# A nanobody against PurS

The target is phosphoribosylformylglycinamidine synthase subunit PurS from Pyrodictiaceae.

Target sequence: MQIHKVELVVLYKRSARDPEGETIARELMKMGINAVKSVRVGKIFVFEVEAESREDAITIVRDLAEKVRLFNPIVHEAWVNTSCLE

Starting nanobody, numbered sequentially along the chain: QVQLQESGGGLVQPGGSLRLSCAASGSVSNRNIMGWYRQTPGNQRELVATIDTGGSTNYADSLKGRFTISRENAENTVYLQMNSLKPEDTAIYYCKYYDLRVRGGEPDYWGQGTQVTVSS

Predicted starting complex, target first:
Amino acid sequence: MQIHKVELVVLYKRSARDPEGETIARELMKMGINAVKSVRVGKIFVFEVEAESREDAITIVRDLAEKVRLFNPIVHEAWVNTSCLE
Amino acid sequence: QVQLQESGGGLVQPGGSLRLSCAASGSVSNRNIMGWYRQTPGNQRELVATIDTGGSTNYADSLKGRFTISRENAENTVYLQMNSLKPEDTAIYYCKYYDLRVRGGEPDYWGQGTQVTVSS
Repeated sequence: MQIHKVELVVLYKRSARDPEGETIARELMKMGINAVKSVRVGKIFVFEVEAESREDAITIVRDLAEKVRLFNPIVHEAWVNTSCLE
Repeated sequence: QVQLQESGGGLVQPGGSLRLSCAASGSVSNRNIMGWYRQTPGNQRELVATIDTGGSTNYADSLKGRFTISRENAENTVYLQMNSLKPEDTAIYYCKYYDLRVRGGEPDYWGQGTQVTVSS
């Protein structure tokens, strides 16, 4: 058994409004920063998971995210971010 | 539903090389892990190598340096380059796909396996 870091990423779907991202993008435009065409804001949950393997740890987080409703599937998309795993 | 098509296995002499391919089709997620496991009779499948859609790789310690995994995301295809093959590398090599998106349904799928035989 080892401790694994697993990240769950939650963003608003592209079809849903993202009020915080919209506000930031608007403020950047007011400041004259026009190169930024959009901003999306979300959360990352960082889990430390005791498991026999990296794959087991990923499965645990994937299953619990759905079970305990860490996101609203109507307006959010969520996935496990493996680029930050050791 | 995801379908996996493996190819590239066969018979090779010790010290030789093979390149395995696995193409995923169907409802392929844009965030997934693909990779290879191998199995000999009477034993559990063991990790060989995995690679995610972002390019992060994981190798079994004993195979590091001899095997290289890569992928082409536009074609949902992963490749395993196996160099300096030894008789103990003889096994059935299975492709595996795992969906990293949080959604209902089966998260993983296995290929049918491809035989690699290294004979002196």

All structures and binding outcomes here are computed predictions, not laboratory measurements.

## The framework-side contacts and CDR1

The first candidate, S56N/K96H, is predicted to bind about as strongly as its parent, the starting design. In CDR2, N56 only grazes target T82 and S83, as serine did. H96 gives up the lysine's salt bridge to target E55, which suggests that this pairing is dispensable. The parent stays.

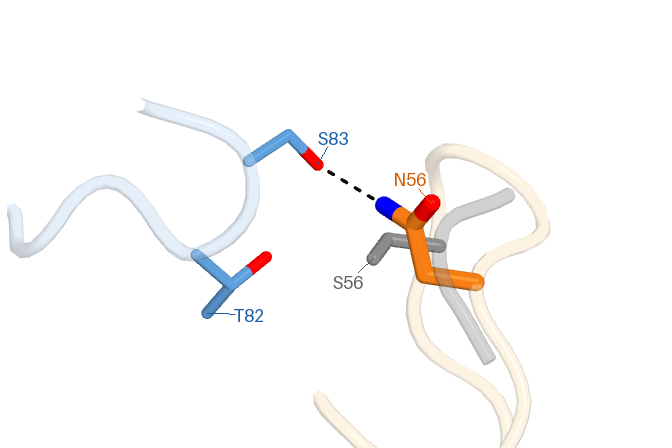
S56N beside target T82 and S83, with the old side chain gray, the new one orange and target residues blue. Throughout, dashed lines are the polar contacts of just the one model drawn; only those that persist from model to model count as bonds in the text.

With R31L/G105D, the predicted interaction is undermined. In the parent, R31 of CDR1 rests against target W79, while G105 of CDR3 skims target R62. The candidate has no reliable pose, so the contacts cannot explain the loss.

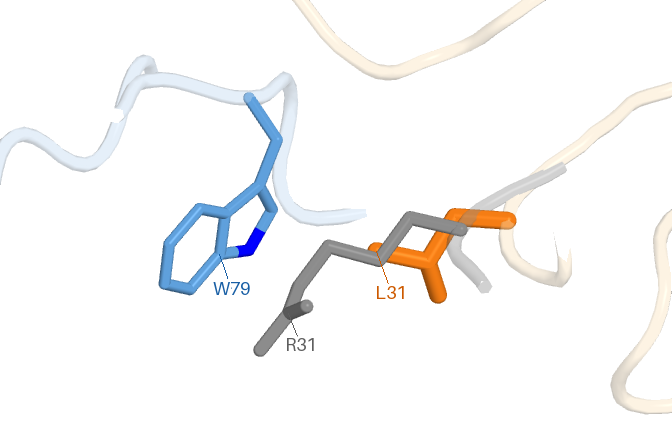
R31L beside target W79.

## CDR3 between the target's helix and strand

Y98F/V102F: predicted binding improves over the parent. F98 loses the tyrosine's hydrogen bond to target T59 but still lies against I58 and R62. F102 keeps the valine's backbone hydrogen bond to target A78 and its contacts with F71 and A78. It leaves E66 and reaches target L8, I58, V61, R62 and V80.

The larger ring plausibly fills a hydrophobic pocket between helix and strand, although neither swap is tested alone. Nearby, binder D52 trades a hydrogen bond to target T82 for a salt bridge to R54. This candidate becomes the parent.

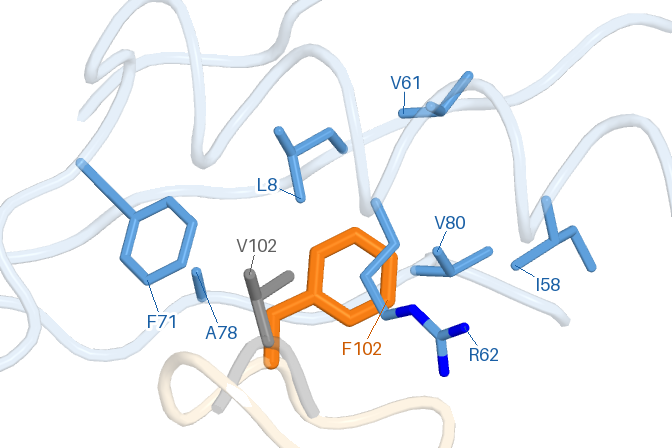
V102F among target L8, I58, V61, R62, F71, A78 and V80.

Modelled binding by R31K/L100F trails far behind the parent's, and no dependable pose emerges. The parent's L100 nestles against target I58, V80 and T82 and pairs its backbone with V80. A ring may fit poorly there, but the lysine facing target W79 could also contribute.

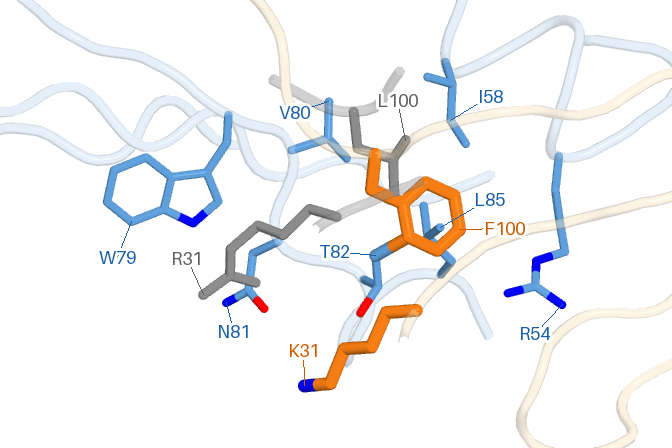
L100F and R31K with target R54, I58, W79, V80, N81, T82 and L85.

The next candidate, R31H/S56R, is expected to bind more weakly than the parent. H31 still contacts target W79. Binder S56, which in this parent hydrogen-bonds to target R54, becomes a positive charge beside that arginine, so repulsion is a likely cost.

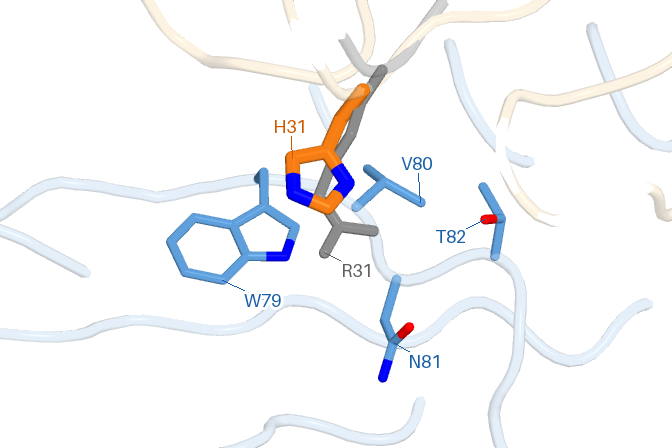
R31H with target W79, V80, N81 and T82.

Under F102L/D108Y, the computed interaction is essentially undisturbed. L102 keeps target L8, R62, F71 and A78 and adds W79, but loses I58, V61 and V80. Y108 replaces a salt bridge to target R62 with a hydrogen bond to T59. Leucine seems workable in the pocket, though the swaps could offset each other. The parent stays.

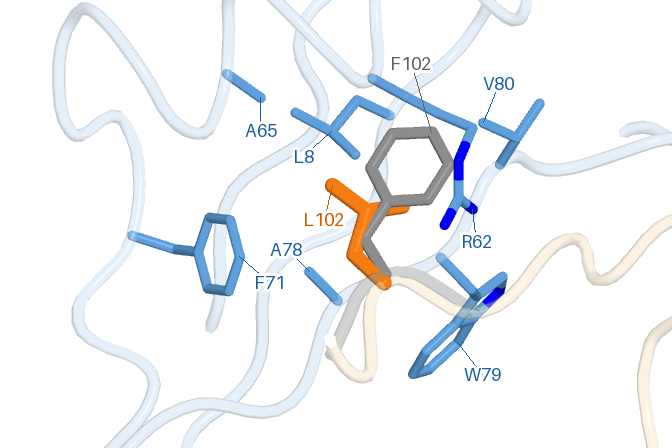
F102L among target L8, R62, A65, F71, A78, W79 and V80.

## CDR2 and the flanks of CDR3

T50P/G105R: predicted binding deteriorates sharply, leaving no trustworthy pose. In the parent, T50 hydrogen-bonds to target E55, and the G105 backbone to target E66. Proline lacks the threonine's hydroxyl, and arginine may restrict a turn that glycine permits.

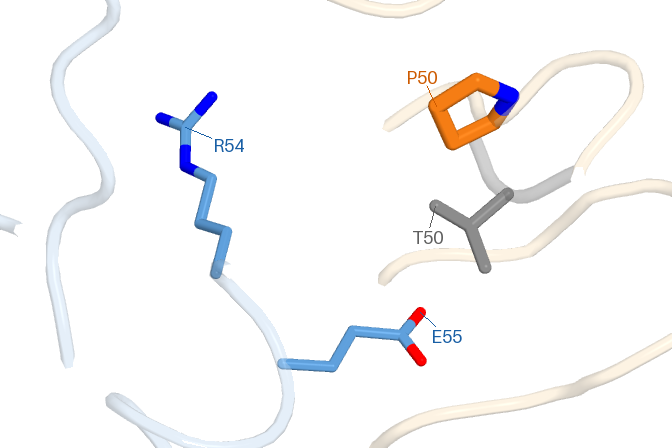
T50P near target R54 and E55.

Binding by D52L/F102V is predicted to fall far short of the parent's. L52 touches target T82 and L85 but cannot form the salt bridge to R54. V102 retains the backbone bond to target A78 while withdrawing from L8, I58, V61 and V80. Binder R101 also loses its salt bridge to target E77. Both weaker charge pairing and an emptier pocket may matter.

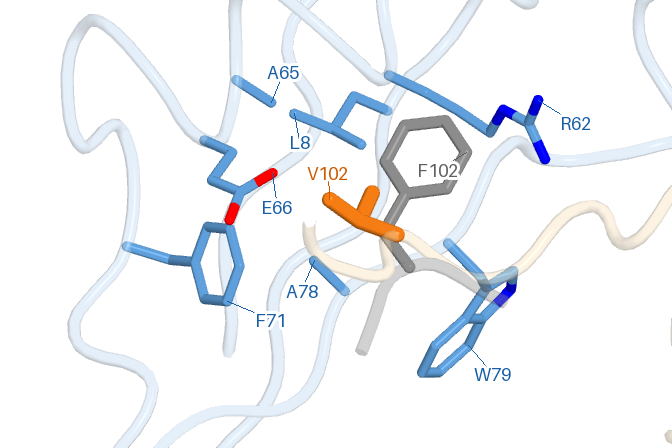
F102V among target L8, R62, A65, E66, F71, A78 and W79.

Candidate T50E/G104R is computed to bind far more weakly than the parent and finds no convincing pose. Glutamate would put a negative charge where T50 bonds to target E55, probably causing repulsion. Arginine also adds bulk where G104 merely brushes target E66 and F71.

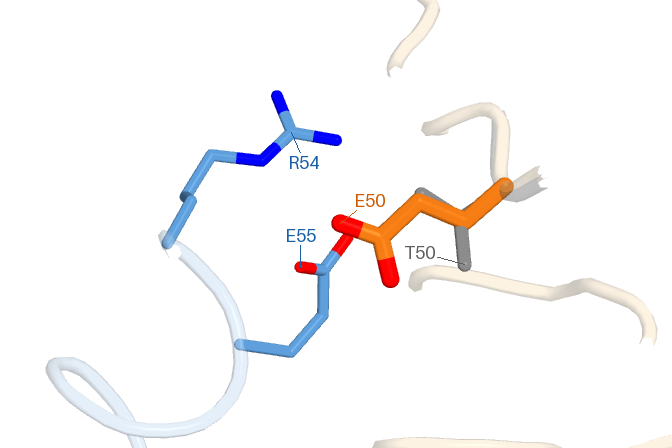
T50E near target R54 and E55, with the variant laid onto the parent's pose.

With L100P/E106K, the modelled interaction is severely undermined, and the pose is uncertain. Proline lacks an amide hydrogen and could disrupt the backbone pairing between L100 and target V80. The second swap reverses a charge on the fringe of positively charged target R62.

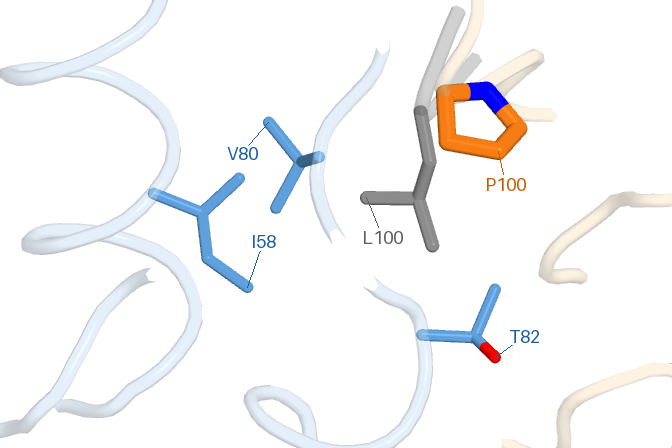
L100P with target I58, V80 and T82.

T50K/D52Q: predicted binding holds steady. K50 turns the hydrogen bond to target E55 into a salt bridge. Q52 gives up the salt bridge to target R54 and hydrogen-bonds to T82. One charge pair may compensate for the other, and the parent stays.

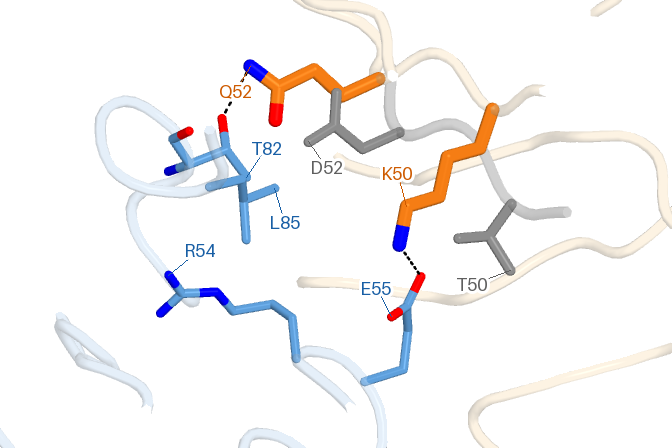
D52Q and T50K with target R54, E55, T82 and L85.

## CDR3 along the target strand

Expected binding by L100Y/E106R lags far behind the parent's, with no reliable pose. Tyrosine, like phenylalanine, may be too bulky for the leucine's place against target I58, V80 and T82. R106 also brings another positive charge near target R62, so the cause remains ambiguous.

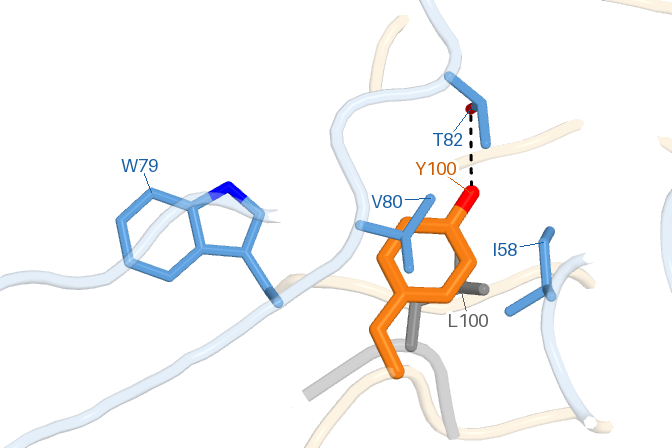
L100Y with target I58, W79, V80 and T82.

Candidate F98L/F102I is predicted to bind more weakly than the parent. L98 touches target E55 instead of I58 and R62. I102 keeps the backbone bond to target A78 and gains E66, but misses I58, V61 and V80. Both positions thus release target I58, which may explain the decline.

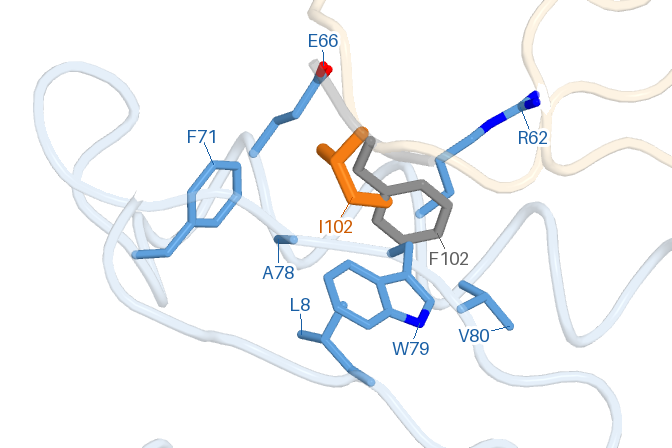
F102I among target L8, R62, E66, F71, A78, W79 and V80.

With F98M/R101W, the predicted interaction is greatly reinforced. The flexible M98 leaves target R62 but spans both E55 and I58. W101 surrenders the arginine's salt bridge to target E77 and lies against E77 and W79. Its broad ring may cover this face of the strand better, although the gain belongs to the pair. This candidate becomes the parent.

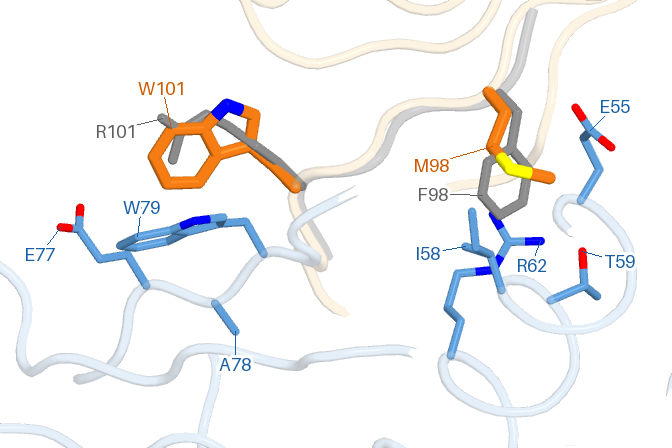
F98M and R101W with target E55, I58, T59, R62, E77, A78 and W79.

R31K/F102N: computed binding deteriorates steeply. K31 maintains contact with target W79. N102 keeps the backbone bond to target A78 and adds a hydrogen bond to the R62 backbone, but packs only against F71 and A78. A small polar side chain probably leaves the hydrophobic pocket underfilled.

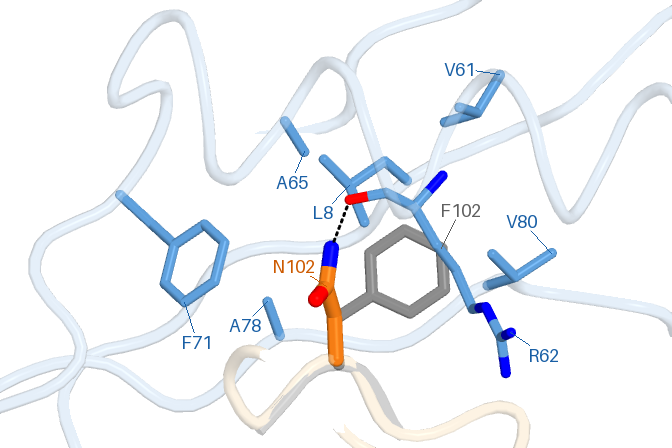
F102N among target L8, V61, R62, A65, F71, A78 and V80.

Binding by R31L/F102Y is predicted to trail the parent's by a wide margin. L31 still meets target W79. Y102 hydrogen-bonds to target E66 and keeps F71 and A78, but loses L8, I58, V61, R62 and V80. Binder G105 also loses its backbone bond to target E66. The hydroxyl appears to draw the ring out of the pocket, though L31 may share the cost.

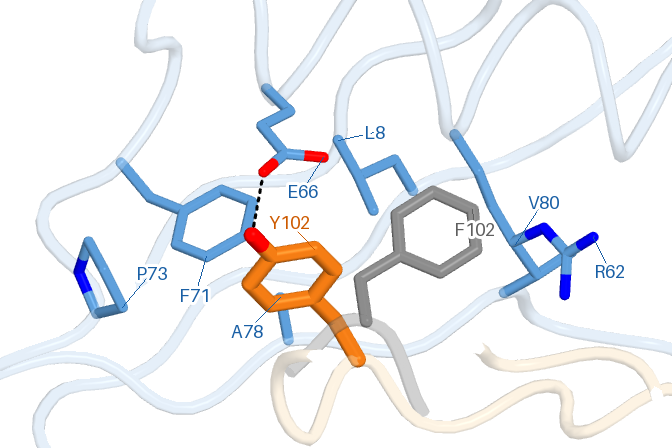
F102Y among target L8, R62, E66, F71, P73, A78 and V80.

## The complete interface

The best design carries Y98M/R101W/V102F relative to the start. It is predicted to bind far more strongly, with moderate confidence in the modelled interface.

Final sequence: QVQLQESGGGLVQPGGSLRLSCAASGSVSNRNIMGWYRQTPGNQRELVATIDTGGSTNYADSLKGRFTISRENAENTVYLQMNSLKPEDTAIYYCKYMDLWFRGGEPDYWGQGTQVTVSS

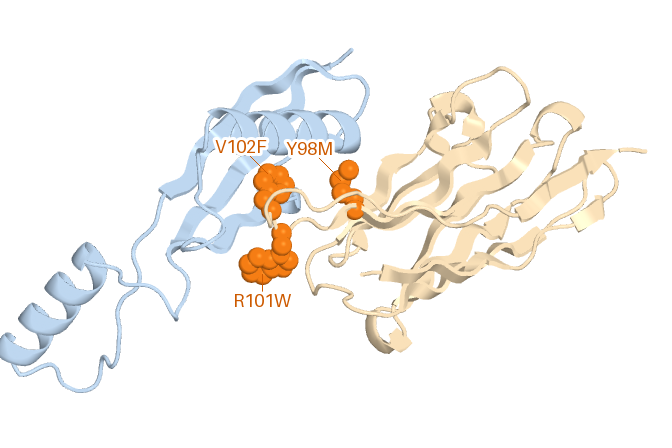
The final complex, with the target pale blue, the binder pale orange and side chains that differ from the start as orange spheres.

The predictions favor a CDR3 that pairs its backbone with target V80 and A78 through binder positions 100 and 102. Position 102 prefers phenylalanine, reaching toward target L8, I58, V61 and V80. Leucine appears tolerable, whereas candidates with valine, isoleucine, asparagine or tyrosine fare worse. Leucine at 100 is worth keeping over a ring or proline. Methionine at 98, against target E55 and I58, and tryptophan at 101, over target E77 and W79, are favored together.

Around this core, the predictions favor polar partners for the target's charges: threonine or lysine at binder 50 for E55, and aspartate at 52 and serine at 56 for R54. Glutamine at 52 is tolerated alongside K50. Like charges facing target R54, E55 or R62 are best avoided. Binder R31, G104 and G105 are also safest retained, since every candidate replacing them is predicted to bind more weakly, although each carries a second swap.